# Side-chain changes in a minibinder against a Vibrio ABC system middle component

The starting design is a 68-residue, three-helix minibinder against the middle component of a three-component ABC system from Vibrio nigripulchritudo. Helix 1 lies along a largely nonpolar stretch of the target, while helices 2 and 3 cover an adjoining surface. All structures and binding effects described here are computed predictions, and none has been measured.

Target sequence: MTMTQATIVYALVSDKKLLSYLSKKGRIVRNVEQLVIDNPDSISNFSSKYISYIPVVFNAIQYLNDMDYIDLKEENLVLKKKKEIPKPSEIGKSADKYFKSSKNISNILSDNISDVFLNLRIEL

Starting design: MSRREEIGEAAAPLARLLREAGDELARAARENPELDRRRNRRVLEFAERYGDPSSDLRRLVERFLRLR

Here is the predicted structure of the unmutated complex.
């Protein structure tokens, strides 16, 4: 997973409505276009929320690398399985939804990254 | 293993780690703002080392620096 993809993952799971949509049992989201069509209200303000998350996501990536939870390899993040994941917090209670949404997130991120940004209305 | 399957396996644990790290960093930044400045330097150094000027990563780093 690239750093760019990680920023999108963070923004998707940080929006409660989008996370609920993506984690619904039986939900199949084939691509980013389907996400946009099904969630016009959430997507209308997604770009401003995504940009506001950039500082926290890059700082979090650096923190996770400093703590040896991940390696940074050619813009890729690689999880280090030897590290114990911290105990659940308020965010940890959402971990079941992250698991349920993972296939749909992978479908969305499998498109060309430029097309993903275009559909999410993210201007760099 | 396919690229899509690799993304799918990483998405949930990465989401949890990023969210937990972000919350911890927000708490720590209220207590020690200098920590944020040091971390910003590492991101810039990474982008300068591996990024080309048109890459998505470089653009994200430049946006990040303007926000900080």
């Amino acid at each position: 997973m690239t750093m760019t993809q990680a920023t999108i993952v963070y923004a998707l799971v940080s929006d409660k409505k989008l996370l609920s949509y993506l984690s619904k049992k039986g939900r199949i989201v084939r691509n980013v276009e389907q996400l946009v069509i099904d969630n016009p209200d959430s997507i209308s303000n997604f770009s401003s929320k995504y940009i506001s998350y950039i500082p926290v996501v890059f700082n979090a990536i650096q923190y996770l690398n400093d703590m040896d939870y991940i390696d940074l390899k050619e813009e890729n993040l690689v999880l280090k399985k030897k590290k114990e994941i911290p105990k659940p917090s308020e965010i940890g209670k959402s971990a079941d939804k992250y698991f349920k949404s993972s296939k749909n997130i992978s479908n969305i991120l499998s498109d060309n990254i430029s097309d993903v940004f275009l559909n999410l209305r993210i201007e760099l | 293993m396919s690229r899509r399957e690799e993304i799918g396996e990483a998405a949930a644990p990465l989401a949890r780690l990023l969210r937990e790290a972000g919350d911890e960093l927000a708490r720590a930044a209220r207590e020690n703002p200098e920590l944020d400045r040091r971390r910003n330097r590492r991101v810039l150094e990474f982008a300068e080392r591996y990024g080309d000027p048109s890459s998505d990563l470089r653009r994200l780093v430049e946006r990040f620096l303007r926000l900080r």

Each round alters the binder, working from the best design so far.

## Round 1: R42H

R42, in binder helix 2, rests against target Q62 and forms a salt bridge with target D66. Versus the starting design, R42H is predicted to bind about equally well, and it is not kept. Histidine retains the Q62 contact without the salt bridge, suggesting that this charge pair contributes little.

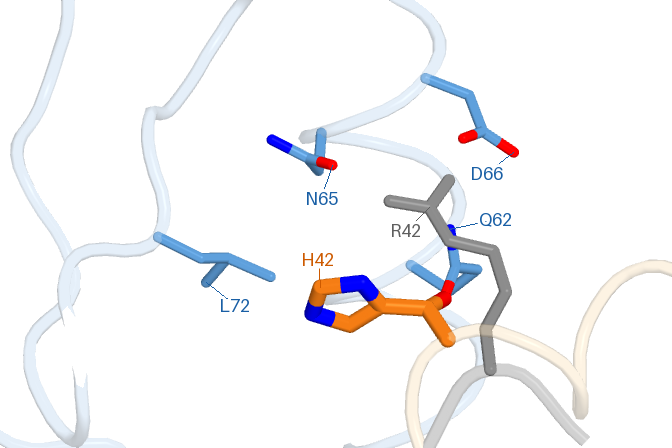
R42H beside target Q62 and D66, with the old side chain in gray, the new one in orange and target residues in blue. Each close-up shows one of several predicted models, with close polar atoms joined by dashes; the discussion ignores those that don't recur across predictions.

## Round 2: F46Y

F46, in helix 2, lies against target M3 and L72. The F46Y variant is modelled as a similarly effective binder, so F46 stays. Tyrosine keeps both contacts and hydrogen-bonds to the backbone of target E74. The new bond may only repay the cost of removing water from the hydroxyl.

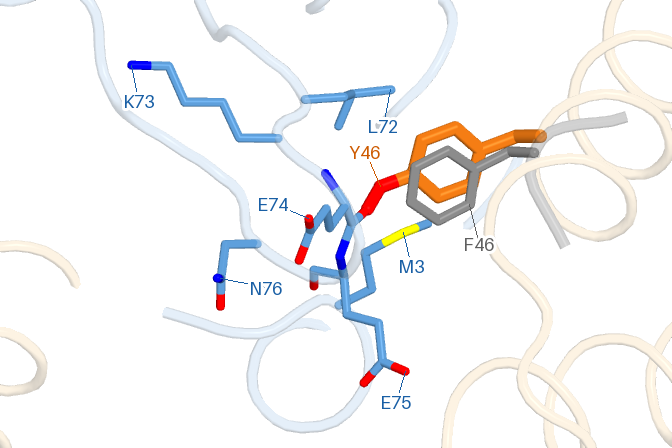
F46Y with target M3, L72 and E74.

## Round 3: A21V, D23Y and L60F

In helix 1, A21 touches target A60, Y63 and L64, while binder D23 has no steady partner. L60, in helix 3, meets target T4, Y50, F58 and L124. Together, A21V, D23Y and L60F reduce predicted affinity and are dropped.

V21 keeps the same neighbours, Y23 reaches target I91, and F60 shifts to target I51 and I54 while retaining L124. Binder L57 loses target M3 and E75. Added bulk may displace helix 3, although no single change is isolated.

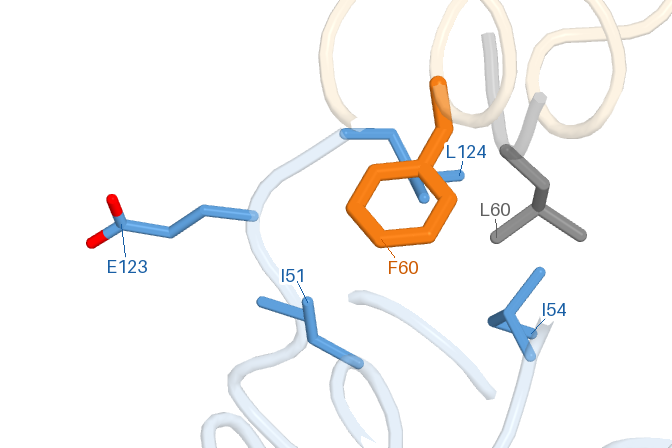
L60F near target I51, I54 and L124, with the old binder overlaid on the new pose.

## Round 4: R63Q

R63, in helix 3, touches target I51 and hydrogen-bonds to the backbone of target E123. Predicted binding of the R63Q variant is essentially unchanged, and R63 stays. Glutamine lies against target I51 and I54, so the lost hydrogen bond appears dispensable or offset by packing.

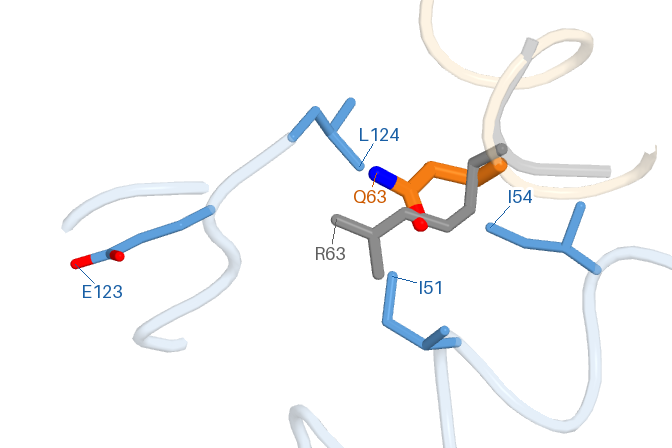
R63Q with target I51, I54 and E123.

## Round 5: E20K and L60V

E20, in helix 1, has no steady target contact, and binder L60 sits among target T4, Y50, F58 and L124. With E20K and L60V, affinity is expected to increase, and both changes are carried forward.

K20 touches target P86 and forms a salt bridge with E90, while V60 fits against target Y50, I54, F117 and L124. The backbone of binder R39 also gains a hydrogen bond to target N59. Complementary charge, an easier fit for the smaller side chain, or both could explain the gain.

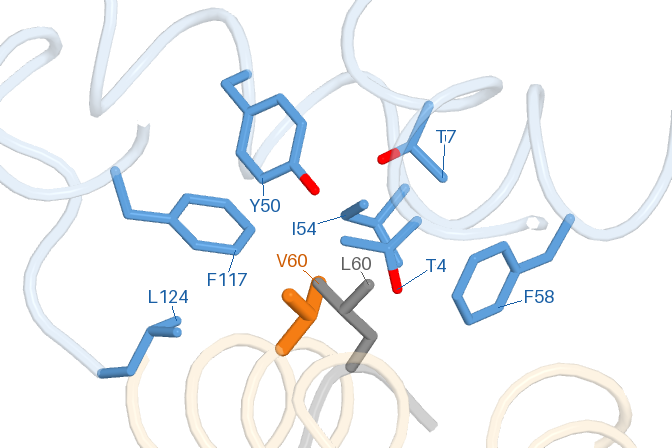
L60V among target Y50, I54, F58, F117 and L124.

## Round 6: P13S and F64W

P13, in helix 1, rests on target L79 and I85, and F64, in helix 3, covers target I51, I54 and P55. Versus the best design so far, the variant with P13S and F64W is predicted to bind worse and is set aside.

W64 keeps the same partners, but S13 only grazes its neighbours, and helix 1 loses contacts with target M1, Y98 and S102. This points tentatively to the serine.

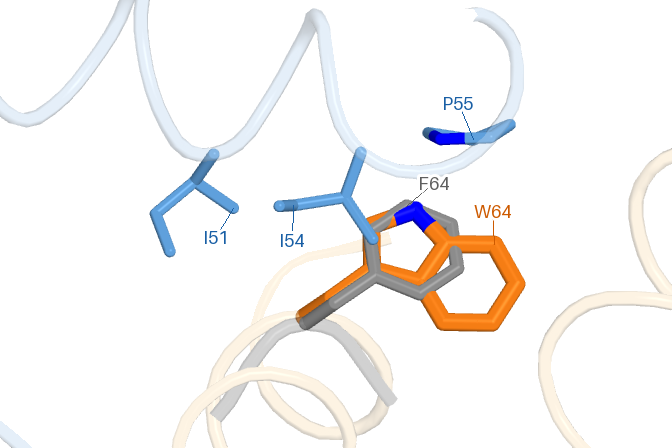
F64W against target I51, I54 and P55.

## Round 7: L25N

L25, in helix 1, contacts target N59 and A60. L25N gives a comparably effective binder in the model and is not adopted. Asparagine merely brushes target P55, V56 and N59, which suggests that close nonpolar packing matters little here.

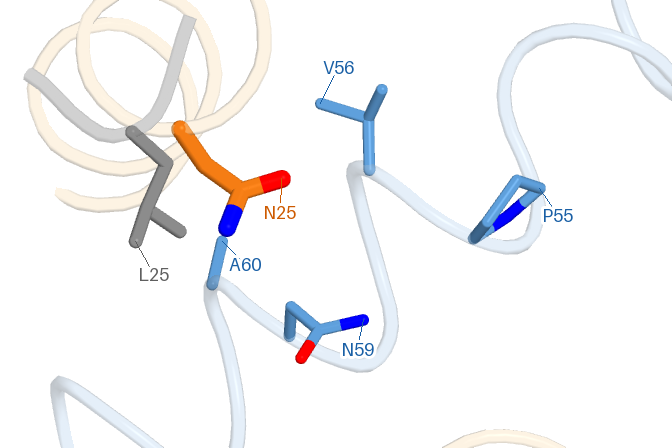
L25N near target P55, V56, N59 and A60.

## Round 8: A10F

A10, in helix 1, is only in marginal contact with target M1 and L79. The A10F substitution reduces predicted affinity and is discarded. The ring settles on target L79, while binder A12 loses target F99. Accommodating a large side chain may disturb how the helix sits.

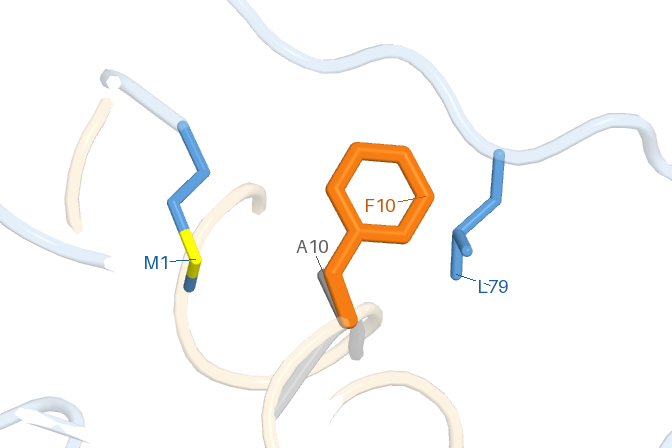
A10F with target M1 and L79.

## Round 9: L14Q

L14, in helix 1, nestles among target M1, A6 and L77. Computed binding of the L14Q variant is severely impaired, so leucine stays. Glutamine touches target M1 and L79 and hydrogen-bonds to the L77 backbone, but loses A6, and binder I7, A15 and L17 also shed contacts. The hydrogen bond probably cannot compensate for placing a polar amide in nonpolar surroundings.

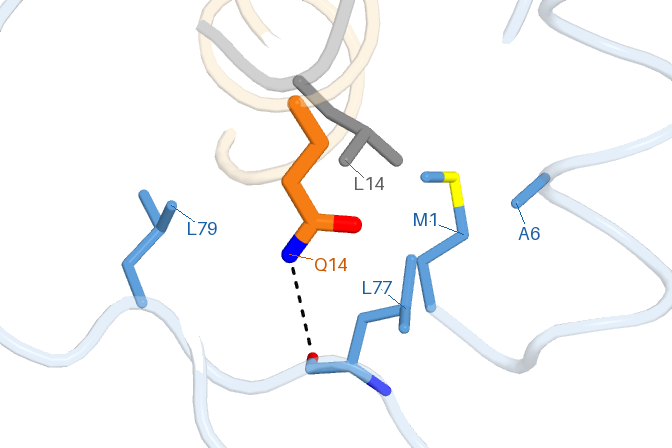
L14Q among target M1, A6, L77 and L79.

## Round 10: R4K

R4, early in helix 1, hydrogen-bonds to target N107 and, through its backbone, to S106, close to the like charge of target K103. With R4K, predicted affinity stays about level, and the change is not kept. Lysine preserves both bonds and the positive charge, which probably makes the two residues interchangeable.

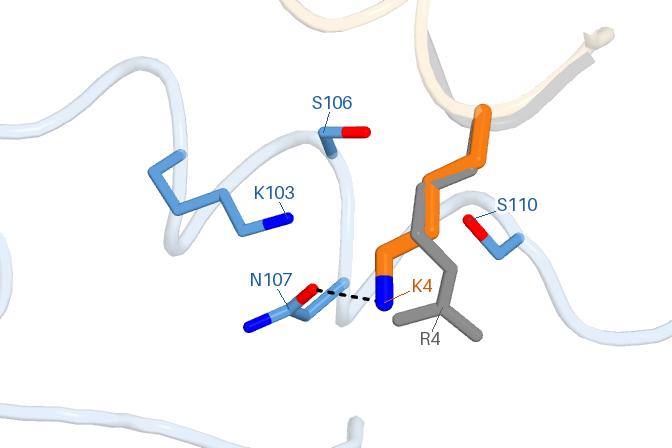
R4K beside target K103, S106, N107 and S110.

## Round 11: F64W

F64W is now made alone, at the helix 3 position covering target I51, I54 and P55. Versus the best design so far, it is predicted to bind better and is carried forward.

Tryptophan has the same partners, and its larger ring may cover them more fully. Elsewhere, binder R16 gains a hydrogen bond to the backbone of target P86. The result implicates P13S in the loss in round 6.

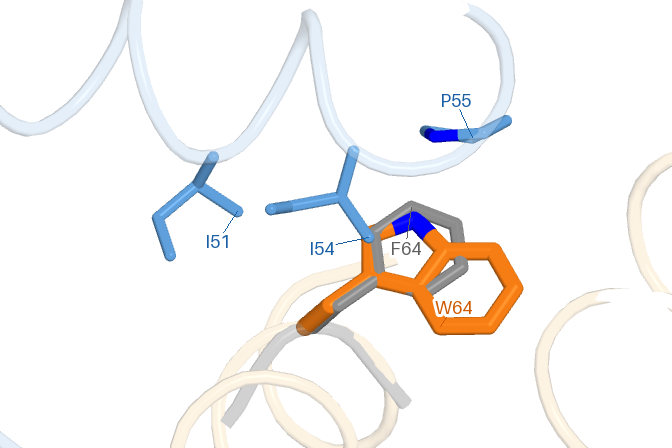
F64W with target I51, I54 and P55.

## Round 12: F46Q, Y50L and W64F

In helix 2, F46 contacts target M3, F58, I61, Q62 and L72, and binder Y50 contacts target M3, L72 and E74. Binder W64 covers target I51, I54 and P55. The variant with F46Q, Y50L and W64F is predicted to be a far weaker binder and is rejected.

Q46 touches target F58 and hydrogen-bonds to Q62, L50 reaches only target E75, and F64 loses target I54. Undoing the previous gain probably contributes, as may removing both rings from target M3 and L72.

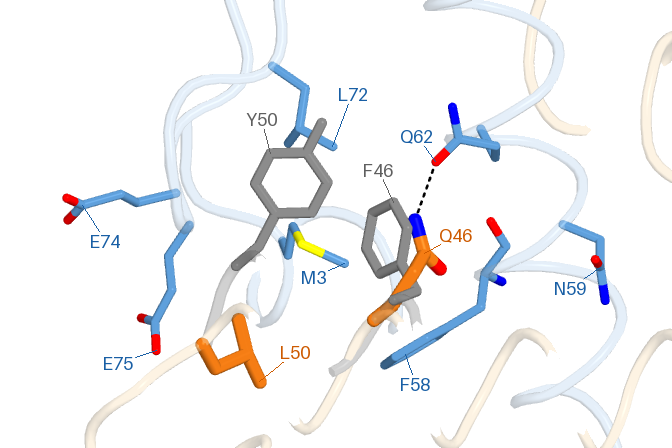
F46Q and Y50L with target M3, F58, Q62, L72 and E75.

## Round 13: L14G and L18I

In helix 1, L14 touches target M1, A6 and L77, and L18 touches target A6, Y10, A60 and L64. The L14G and L18I substitutions sharply reduce predicted affinity, and neither is kept.

G14 scarcely reaches target L79, and I18 now lies against target Y10, V57 and I61. Glycine removes a nonpolar side chain and tends to destabilize helices, making it a plausible cause, but the altered packing at position 18 may also matter.

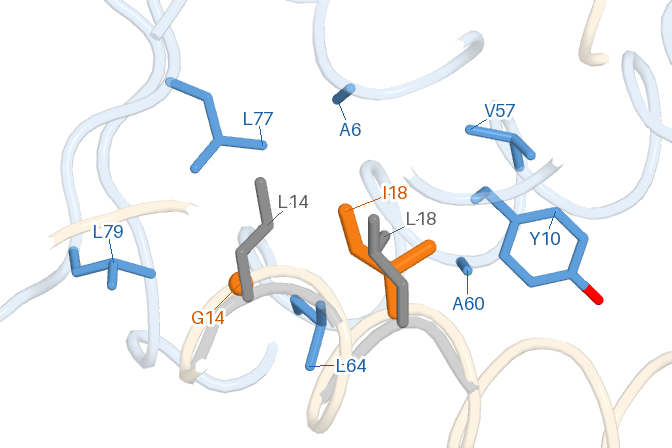
L14G and L18I among target A6, Y10, V57, L64 and L77.

## Round 14: K20E, D52N and V61N

K20, in helix 1, pairs with target E90. The backbone of binder loop residue D52 hydrogen-bonds to target E75, and V61, in helix 3, touches target F58. Modelled binding is greatly impaired by K20E, D52N and V61N together, and all are dropped.

E20 loses the salt bridge, N52 has no steady contact, and N61 sets a polar group against target F58. Each could be costly, and their effects cannot be separated.

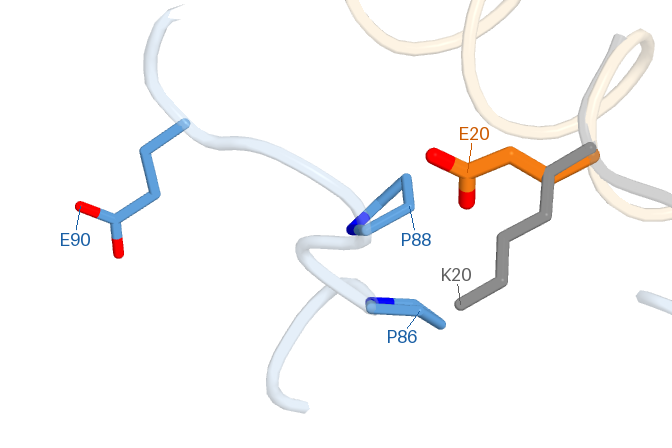
K20E near target P86, P88 and E90.

## Round 15: V60Y

V60, in helix 3, sits against target Y50, I54 and F117. With V60Y, affinity is expected to fall steeply, so valine stays. Tyrosine leaves target Y50 and F117 and lies against I51, I54 and L124, as phenylalanine does in round 3. The site appears too tight for an aromatic ring.

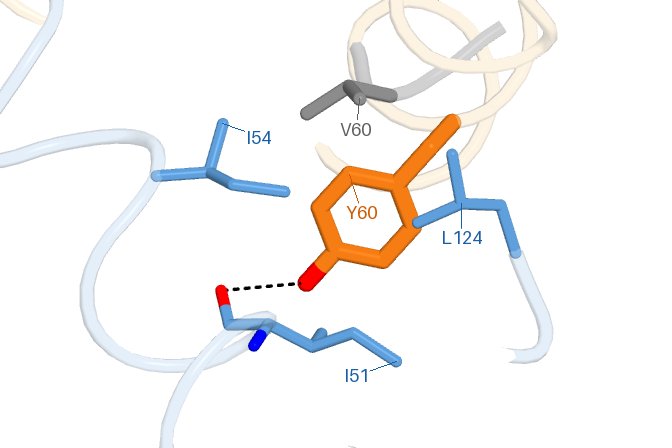
V60Y near target I51, I54 and L124, with the old binder overlaid on the new pose.

## Round 16: G8K

G8, in helix 1, hardly touches target S102 and S106. Versus the best design so far, G8K is predicted to bind about as well and is not adopted. Lysine lies along target S102 and K103, where the neighbouring positive charge may cancel any benefit from added contact.

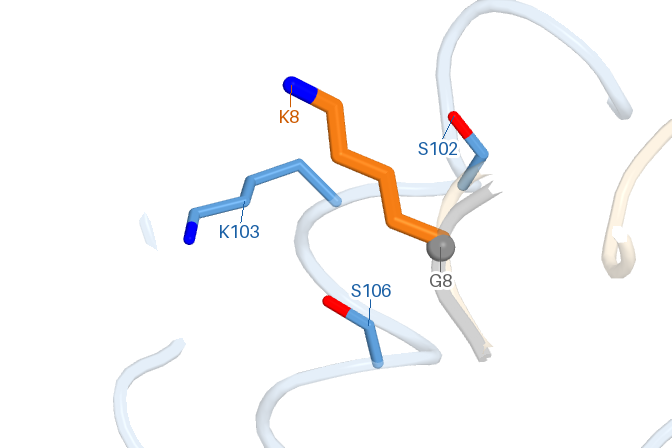
G8K beside target S102, K103 and S106.

## Round 17: L67S

L67, near the end of helix 3, leans on target I51. The L67S variant is computed to be a stronger binder and becomes the best design so far. Serine only skims I51. Binder R63 trades packing against target E123 for L124, and binder R16 loses its hydrogen bond to target P86. These contacts do not explain the gain.

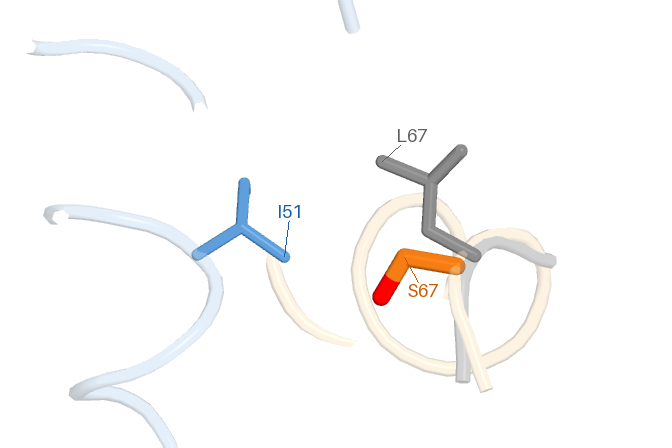
L67S beside target I51.

## Round 18: R16P and F46L

R16, in helix 1, rests on target I91 and Y98, and F46, in helix 2, contacts target M3, F58, I61, Q62 and L72. The R16P and F46L substitutions greatly reduce predicted affinity and are discarded.

P16 keeps those neighbours and adds target F99, but binder I7, A11 and A12 lose contacts. L46 retains only target F58 and Q62. A mid-helix proline may distort the backbone, and leucine probably underfills the space left by the ring.

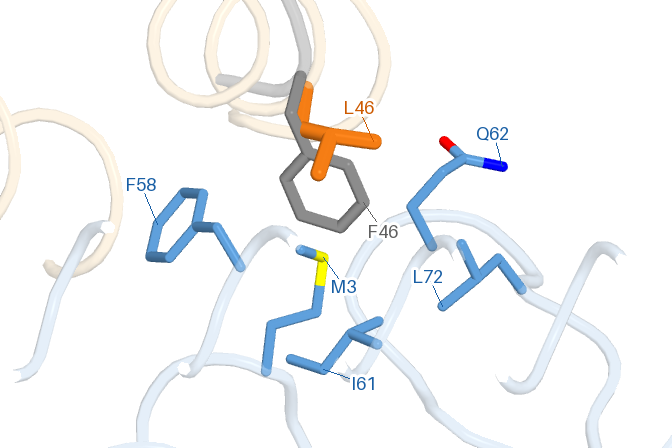
F46L among target M3, F58, I61, Q62 and L72.

## Round 19: L14V, R19M and R39L

In helix 1, L14 contacts target M1, A6 and L77, while R19 lies against target Y10, V13, S14 and Y98 and hydrogen-bonds to S14. R39, in helix 2, touches target P55 and N59. Predicted binding improves with L14V, R19M and R39L, and all are kept.

V14 retains only target M1, M19 keeps arginine's neighbours without the hydrogen bond, and L39 preserves the backbone bond to target N59. Binder A10, A26 and N40 gain contacts with target M1, V56 and P55, respectively. Methionine may suit its mostly nonpolar site better than a charged residue does, but the gain belongs to the set.

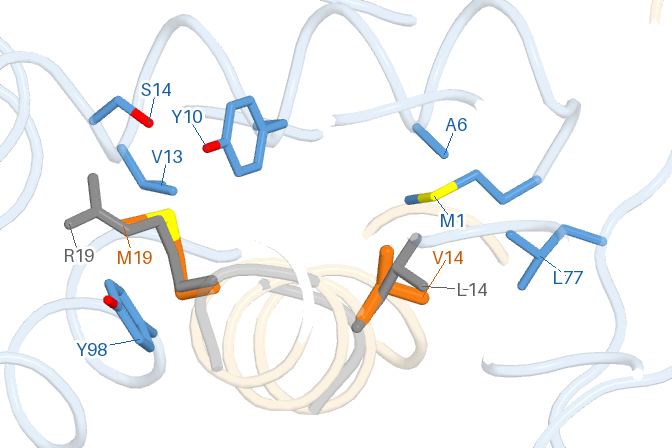
L14V and R19M with target M1, Y10, V13, S14 and Y98.

## The design with L14V, R19M, E20K, R39L, L60V, F64W and L67S

The best design overall combines the changes from rounds 5, 11, 17 and 19. It is predicted to bind far better than the starting design, and its interface is modelled with confidence.

Final design: MSRREEIGEAAAPVARLLMKAGDELARAARENPELDRRLNRRVLEFAERYGDPSSDLRRVVERWLRSR

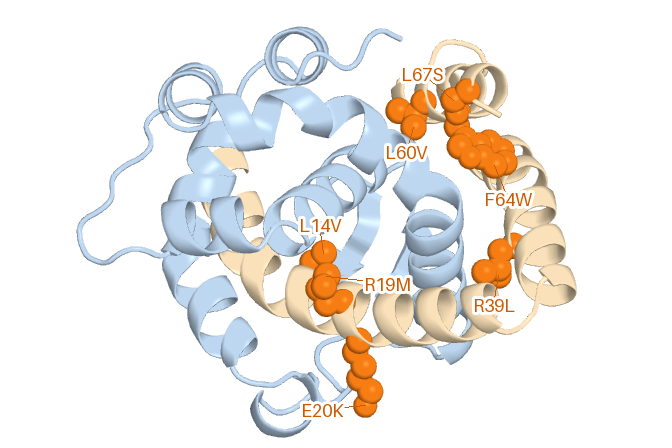
The final complex, with the target in pale blue, the binder in pale orange and side chains that differ from the start as orange spheres.

## What the predictions favor

The predictions favor a broad nonpolar interface with side chains sized to their sites. On binder helix 1, P13, V14, L17, L18 and M19 carry much of the packing. Position 14 accepts leucine or valine, whereas designs with glutamine or glycine there fare far worse. Lysine at position 20, opposite target E90, also appears favorable, although it is only tested alongside other changes.

On helix 2, the results favor an aromatic ring at position 46, and possibly at 50, against target M3 and L72. On helix 3, they favor a compact aliphatic residue at 60 and tryptophan at 64, over target I51, I54 and P55. Serine is preferred to leucine at 67 for reasons that remain unclear. Binder positions 4, 8, 25, 42 and 63 tolerate the replacements tried.

The clearest things to avoid are aromatic bulk at binder positions 10 and 60 and a polar side chain at 14. Combined changes also argue, less directly, against serine at 13, proline at 16 and asparagine at 61. An added hydrogen bond does not by itself improve predicted binding, so keeping the nonpolar sites filled without crowding them takes priority.